An acidic protein surface poses an awkward problem for a binder. Its carboxylates are well solvated, and any that are buried need new partners to replace the water they lose. The site considered here, on a DUF6966 domain-containing protein from Pseudomonas, spreads aspartate and glutamate across a largely helical face, interspersed with tyrosines and nonpolar loop residues. The binder is a nanobody (VHH). No binding measurements enter this account: every structure and every effect is a computed prediction.

Target sequence: MTFDVENSRAIRDVASQMIILLIDGGAGEWGRTLVLQVRNLDSDPESVASNILSMYSGMGSLNDVVLSKDGKILKKENDNLDDLRERLYQLCL

Starting nanobody: EVQLVESGGGLVQTGDSLRLSCAASGSISRLFYSAWFRQAPGKQRELVARVWFGNNTYYADFAKVRFTISRDTAKQTVYLQMSSLRPEDTAVYYCAVRVRGQLYWGQGTQVTVSS

This is the structural model for those sequences.
């Protein structure tokens, strides 16, 4: 895994958008987890990337998150989250 | 909306292999999450395997060694390769996908493994 300034900037941008969706969509615990990773991105980008990748593994992982509000599935937001999850995964490989 | 059609089931003997296919169609931009479940007569439906984007996978314990989930995103198709089949694998196998937060199911394909 190779990190430079532009890769770190892309990770921060994508993760920041995901954080907003996660908090607004009832998955605030995942949002807070990403905030902690983004906070460490400048000082330890390889560790952050590894930690983020580990969030995609297993039952109940980031991959299982479905955004909802007031008992209703947020279709557009989930579509956006799917795009962002894909991009974040690729950036951290 | 989204339609799923499973195929590839049938009657086989212990030790045989089968490849199940699930073709997805309709309002789908991508197959971010796909899974296979199975249900034997009188039992609860149980997860066999999941695949997420990037080919990140998860398998139930009984499937970890003998089964492989995969997908072809260009064809919007998910597969389950089953090897070393046993009579206890006899079940209806269902494919499932999540699109825009909603989970969709196929009608199922019967797999019967004779001793």
């Amino acid at each position: 895994m190779t990190f430079d300034v532009e890769n770190s900037r892309a990770i921060r941008d994508v993760a920041s958008q995901m954080i907003i969706l996660l908090i607004d969509g009832g998955a605030g615990e995942w949002g807070r987890t990403l905030v902690l990773q983004v906070r460490n991105l400048d000082s330890d980008p390889e560790s952050v990337a590894s930690n983020i990748l580990s969030m995609y593994s297993g039952m109940g992982s980031l991959n299982d998150v479905v955004l909802s509000k007031d008992g209703k599935i947020l279709k557009k937001e989930n579509d956006n989250l799917d795009d962002l999850r894909e991009r974040l995964y690729q950036l951290c490989l | 909306e989204v339609q799923l059609v499973e195929s590839g089931g049938g009657l086989v003997q212990t030790g045989d292999s089968l490849r199940l296919s699930c073709a997805a169609s309709g309002s789908i931009s991508r197959l971010f999450y796909s899974a296979w479940f199975r249900q034997a007569p009188g039992k609860q439906r149980e997860l066999v395997a999941r695949v997420w984007f990037g080919n990140n996978t998860y398998y139930a314990d009984f499937a970890k060694v003998r089964f492989t989930i995969s997908r072809d995103t260009a064809k919007q198709t998910v597969y389950l390769q089953m090897s070393s089949l046993r009579p206890e694998d006899t079940a209806v196998y269902y494919c499932a996908v999540r699109v825009r937060g909603q989970l969709y199911w196929g009608q199922g394909t019967q797999v019967t493994v004779s001793s």

Residues are numbered sequentially along each chain, without an antibody numbering scheme. All mutations are in the binder, and each variant is compared with the parent sequence, the best design up to that point.

## Variant 1: tyrosine at 50

The predicted effect of p.Arg50Tyr is negative. In CDR2 of the parent sequence, Arg50 rests against the target's Met59 and forms a salt bridge with its Asp64. Tyrosine cannot supply that charge, which may explain the loss, although the variant has no reliable pose to inspect. Arg50 stays.

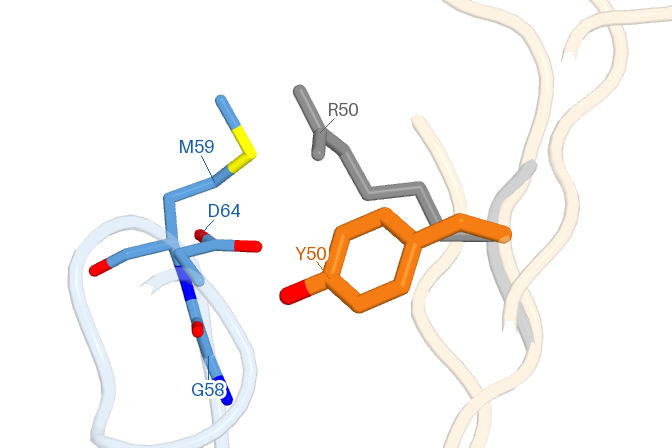
p.Arg50Tyr laid onto the parent's pose near target Gly58, Met59 and Asp64, with the old side chain gray, the new one orange and target residues blue. Throughout, dashed lines are the polar contacts of just the one model drawn; the text counts only contacts that most of the models share.

## Variant 2: positions 32 and 101

Together, p.Phe32Leu + p.Gly101Glu give a predicted loss. Phe32 in CDR1 packs against target Asp82 and Arg85, while Gly101 in CDR3 only grazes target Val66, Ile73 and Asn78. The pair removes an aromatic face and brings a carboxylate toward an acidic site. Either could be responsible, and the variant's placement is uncertain. Neither mutation is kept.

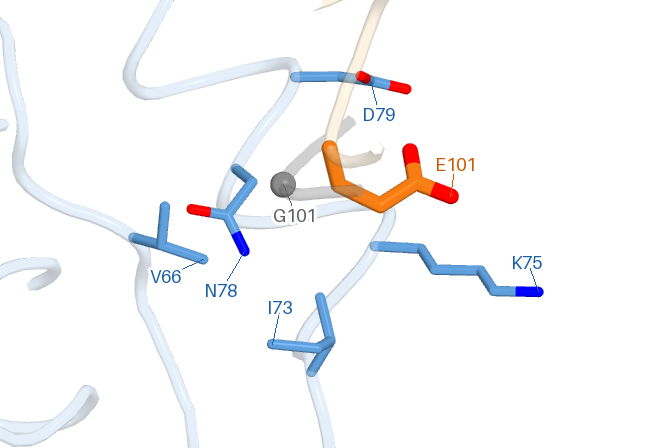
p.Gly101Glu beside target Val66, Ile73, Lys75, Asn78 and Asp79.

## Variant 3: positions 33 and 102

A predicted loss follows p.Tyr33Lys + p.Gln102Phe, and both are discarded. Tyr33 in CDR1 has only marginal contact with target Asp64, as does Gln102 in CDR3 with target Ile73 and Lys75. No dependable complex emerges, and such faint original contacts do not explain the result.

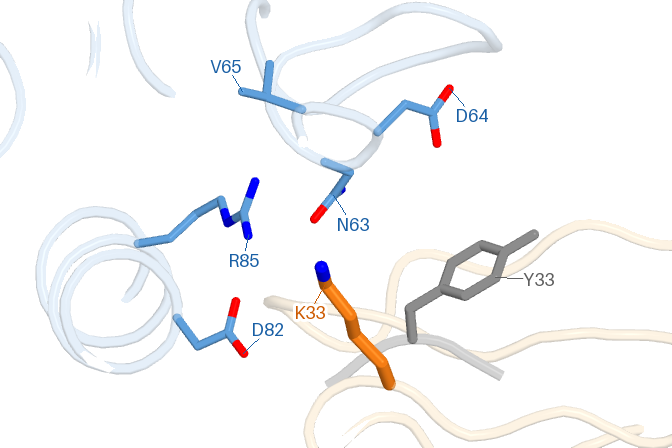
p.Tyr33Lys near target Asn63, Asp64, Val65, Asp82 and Arg85.

## Variant 4: phenylalanine at 56

With p.Asn56Phe, the prediction is essentially unchanged. The binder's Asn56, in CDR2, merely brushes the target's Tyr56, Asn63 and Tyr89. The new ring packs against both tyrosines and target Ser57, and binder Trp52 gains contact with target Asp64. This extra packing brings no evident advantage, so the parent sequence stands.

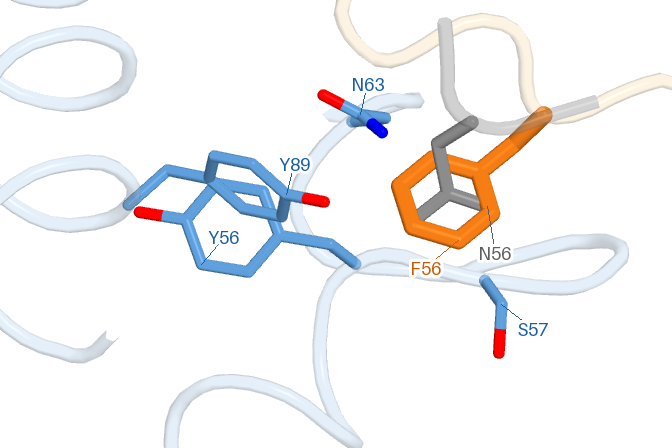
p.Asn56Phe with target Tyr56, Ser57, Asn63 and Tyr89.

## Variant 5: threonine at 29

The predicted effect of p.Ser29Thr is neutral. Ser29 in CDR1 scarcely reaches target Asp79, whereas threonine hydrogen-bonds to it. Elsewhere, binder Tyr58 loses its packing against target Met59. The changes may offset each other, or the new bond may be worth little more than the water it displaces. Serine is retained.

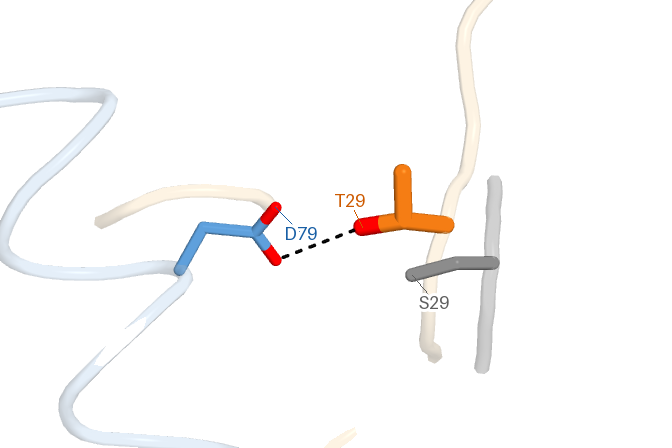
p.Ser29Thr next to target Asp79.

## Variant 6: leucine at 50

For p.Arg50Leu, the predicted effect is negative. Leucine could in principle pack against target Met59 as arginine does, but it has nothing to offer target Asp64, and the variant cannot be placed with confidence. Two uncharged replacements now suggest that this position prefers a long, cationic side chain. The parent sequence is unchanged.

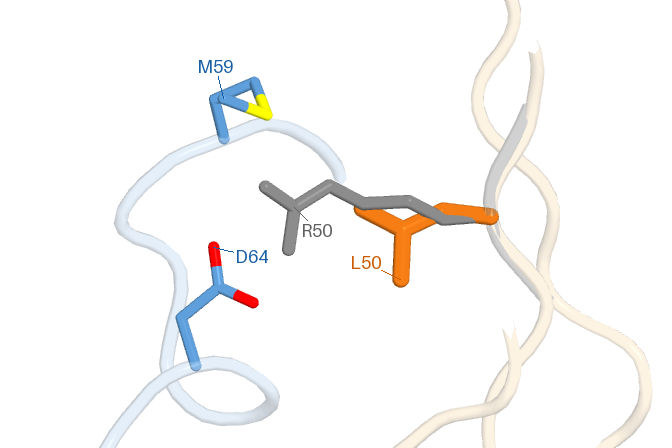
p.Arg50Leu laid onto the parent's pose beside target Met59 and Asp64.

## Variant 7: phenylalanine at 101

Introducing p.Gly101Phe produces a predicted loss. Glycine's light contact with target Val66, Ile73 and Asn78 gives way to a complex with no well-defined pose. There may be little room for a side chain, or CDR3 may need glycine's backbone freedom. Both readings also fit the earlier variant carrying glutamate here. Gly101 remains.

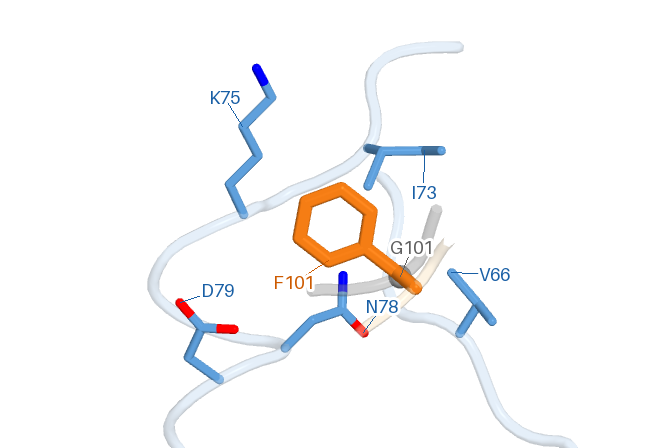
p.Gly101Phe among target Val66, Ile73, Lys75, Asn78 and Asp79.

## Variant 8: positions 52 and 100

The combination p.Trp52Phe + p.Arg100Ser yields a large predicted gain and becomes the parent sequence. In CDR2, Phe52 preserves tryptophan's packing against target Asn63 but gives up its hydrogen bond to that residue's backbone. In CDR3, Arg100 lies against target Lys75 and Asp79; serine keeps the Lys75 contact and hydrogen-bonds to Asp79. A small hydroxyl group plausibly serves the carboxylate without placing a positive charge beside the lysine. The smaller ring at 52 may also fit better, and the credit cannot be divided.

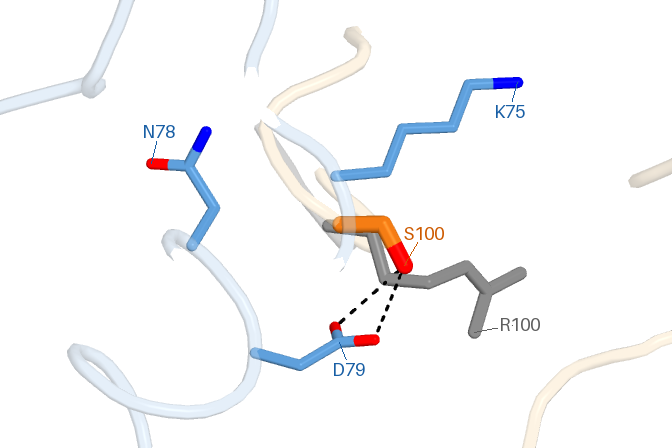
p.Arg100Ser with target Lys75, Asn78 and Asp79.

## Variant 9: lysines at 30 and 50

No appreciable predicted change accompanies p.Arg30Lys + p.Arg50Lys. Arg30 in CDR1 forms a salt bridge with target Asp83, whereas Lys30 finds no stable partner. Lys50 keeps the bridge to target Asp64 but lacks arginine's hydrogen bond to the backbone of target Gly58. Binder Asn56 now packs against and hydrogen-bonds to target Tyr89, binder Arg98 bonds to the backbone of target Asn63, and binder Tyr58 leaves target Met59. These rearrangements may balance out. Both arginines stay.

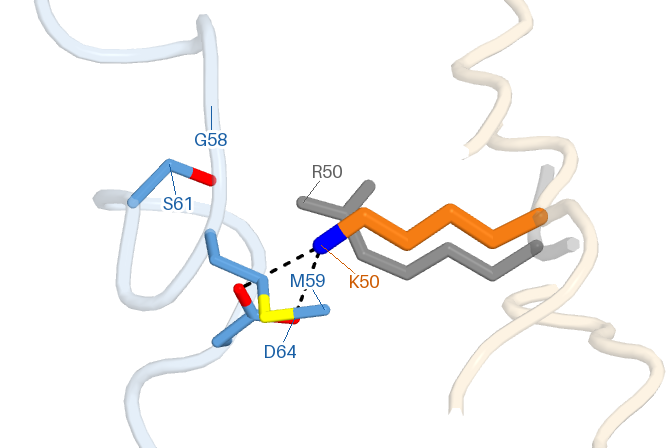
p.Arg50Lys near target Gly58, Met59, Ser61 and Asp64.

## Variant 10: tyrosine at 52

The predicted effect of p.Phe52Tyr is positive, and the mutation is carried forward. The ring still packs against target Asn63, while the added hydroxyl hydrogen-bonds to target Asp64. Binder Ser29 also gains a hydrogen bond to target Asp79. Binder Arg50 loses its salt bridge with Asp64, so that bridge appears dispensable when tyrosine supplies a neutral donor to the same carboxylate.

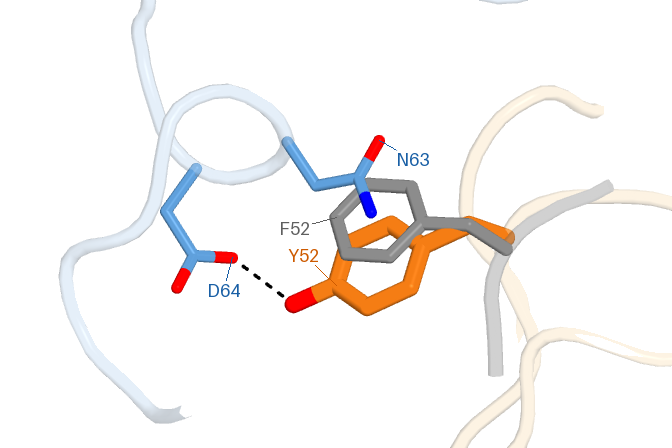
p.Phe52Tyr beside target Asn63 and Asp64.

## Variant 11: threonine at 100

A large predicted loss results from p.Ser100Thr. Threonine packs against target Lys75 and Asp79, but serine's hydrogen bond to Asp79 is gone. The extra methyl group may turn the hydroxyl away from its partner. Binder Arg50 regains its bridge to target Asp64 and binder Tyr58 contacts target Gly58, without compensating. Ser100 is preserved.

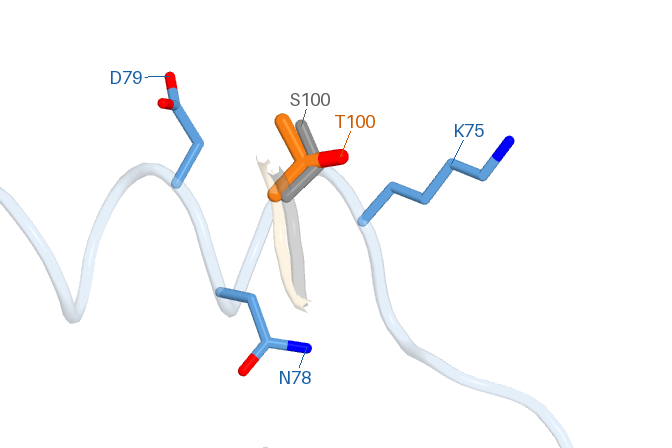
p.Ser100Thr against target Lys75, Asn78 and Asp79.

## Variant 12: phenylalanine at 98

The predicted effect of p.Arg98Phe is strongly negative. Arg98 in CDR3 packs against target Val66, a contact that might seem to invite a hydrophobic replacement, yet the variant has no trustworthy pose. Arginine's flexibility, or its charge near an acidic surface, may matter more than that contact suggests. It stays in place.

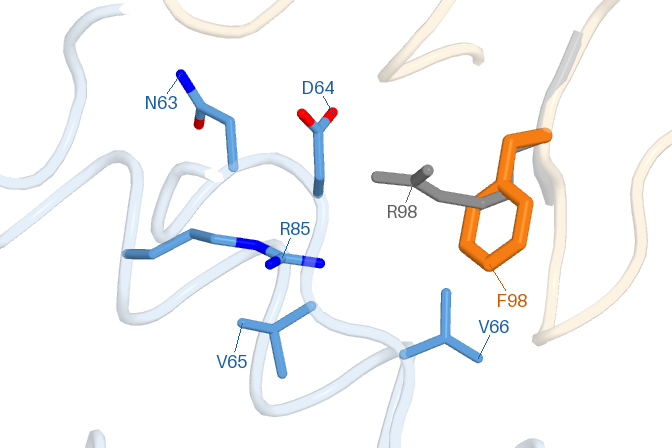
p.Arg98Phe laid onto the parent's pose near target Asn63, Asp64, Val65, Val66 and Arg85.

## Variant 13: leucine at 53

With p.Phe53Leu comes a predicted loss. Phe53 in CDR2 packs against target Tyr56, Glu86 and Tyr89. Leucine keeps these partners and adds target Arg85, while binder Tyr52 gains packing against target Asp64. The contacts alone do not explain the loss, but a flat ring may complement the two target tyrosines better than a branched chain. Phenylalanine is kept.

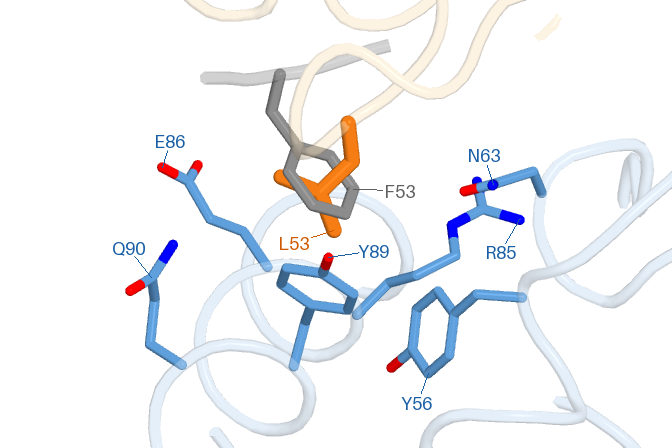
p.Phe53Leu among target Tyr56, Asn63, Arg85, Glu86, Tyr89 and Gln90.

## Variant 14: histidine at 29

The mutation p.Ser29His brings a predicted gain and enters the parent sequence. Serine hydrogen-bonds to target Asp79, whereas histidine packs against both Asp79 and target Asp83 and hydrogen-bonds to the latter. The imidazole spans two aspartates on neighboring helical turns, a reach that may explain why it helps where threonine made no difference.

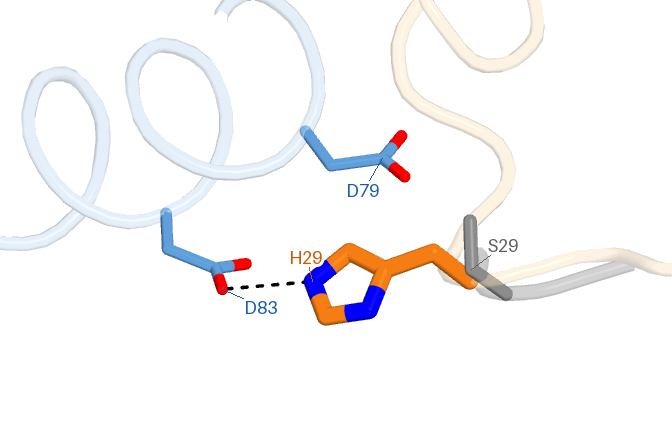
p.Ser29His with target Asp79 and Asp83.

## Variant 15: positions 52 and 53

For p.Tyr52Phe + p.Phe53Arg, the predicted loss is large. Phe52 still contacts target Asn63 but cannot hydrogen-bond to target Asp64, which pairs with binder Arg50 again. Arg53 forms a salt bridge with target Glu86 but abandons target Tyr56 and Tyr89. In CDR1, His29 loses its packing against target Asp83, and Arg30 loses both its contact with target Asp82 and its bridge to Glu86. This variant alone cannot separate the two mutations, and neither is adopted.

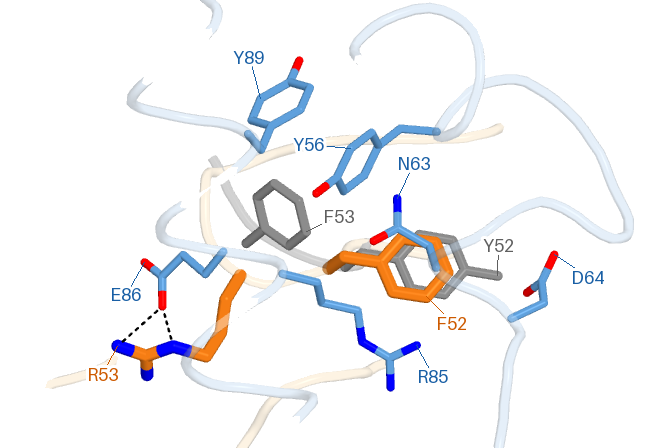
p.Tyr52Phe + p.Phe53Arg near target Tyr56, Asn63, Asp64, Arg85, Glu86 and Tyr89.

## Variant 16: arginine at 53

On its own, p.Phe53Arg has a strongly negative predicted effect, so it is sufficient for a large loss even with Tyr52 intact. Arginine forms salt bridges with target Asp83 and Glu86, and binder Arg50 recovers its bridge to target Asp64. However, the packing against target Tyr56 and Tyr89 disappears, binder His29 loses its hold on Asp83, and binder Arg30 leaves target Asp82. Arg53 seems to trade aromatic packing for carboxylates that CDR1 already serves. The mutation is not kept.

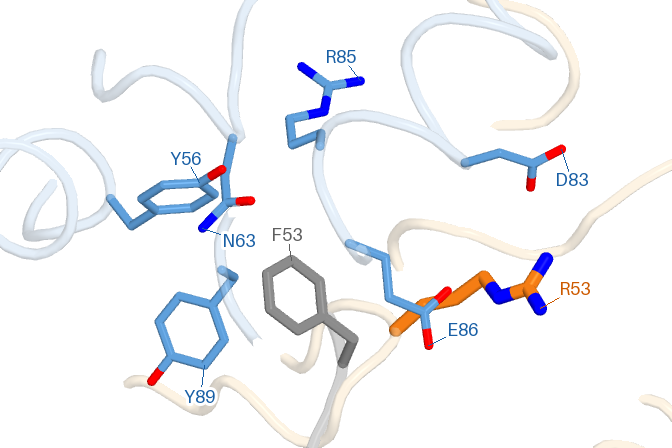
p.Phe53Arg with target Tyr56, Asn63, Asp83, Arg85, Glu86 and Tyr89.

## The resulting design

The best design is variant 14, which differs from the start by p.Ser29His + p.Trp52Tyr + p.Arg100Ser. Its predicted gain over the starting nanobody is large, and its interface is modelled with confidence.

Final sequence: EVQLVESGGGLVQTGDSLRLSCAASGSIHRLFYSAWFRQAPGKQRELVARVYFGNNTYYADFAKVRFTISRDTAKQTVYLQMSSLRPEDTAVYYCAVRVSGQLYWGQGTQVTVSS

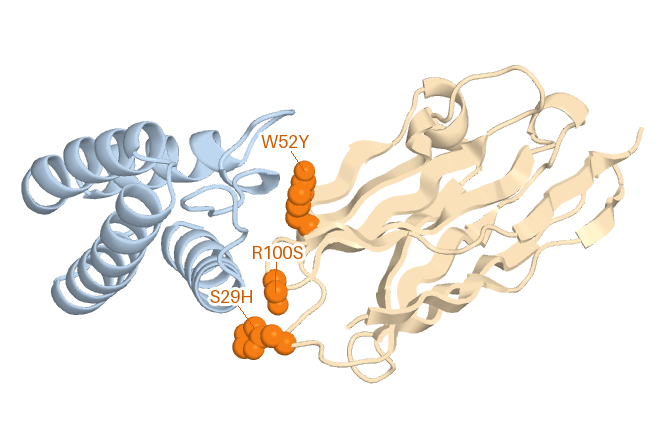
The whole final complex, with the target pale blue, the binder pale orange and the side chains that differ from the start as orange spheres.

On this target, the predictions favor well-placed hydrogen-bond donors for the carboxylates: histidine at binder position 29 for target Asp83, tyrosine at 52 for target Asp64, and a small, unbranched serine at 100 for target Asp79. They also favor an aromatic ring at 53 against target Tyr56, Glu86 and Tyr89. Binder Phe32 covers target Asn63, Asp82 and Arg85, and binder Arg30 pairs with target Asp83 and Glu86, although neither is tested alone. The flexible, charged Arg98 is best left against target Val66.

The predictions disfavor tyrosine or leucine at binder position 50, leucine or arginine at 53, phenylalanine at 98 or 101, and threonine at 100. Despite the acidity of the site, they give no support to adding salt bridges at the expense of aromatic packing or existing hydrogen bonds.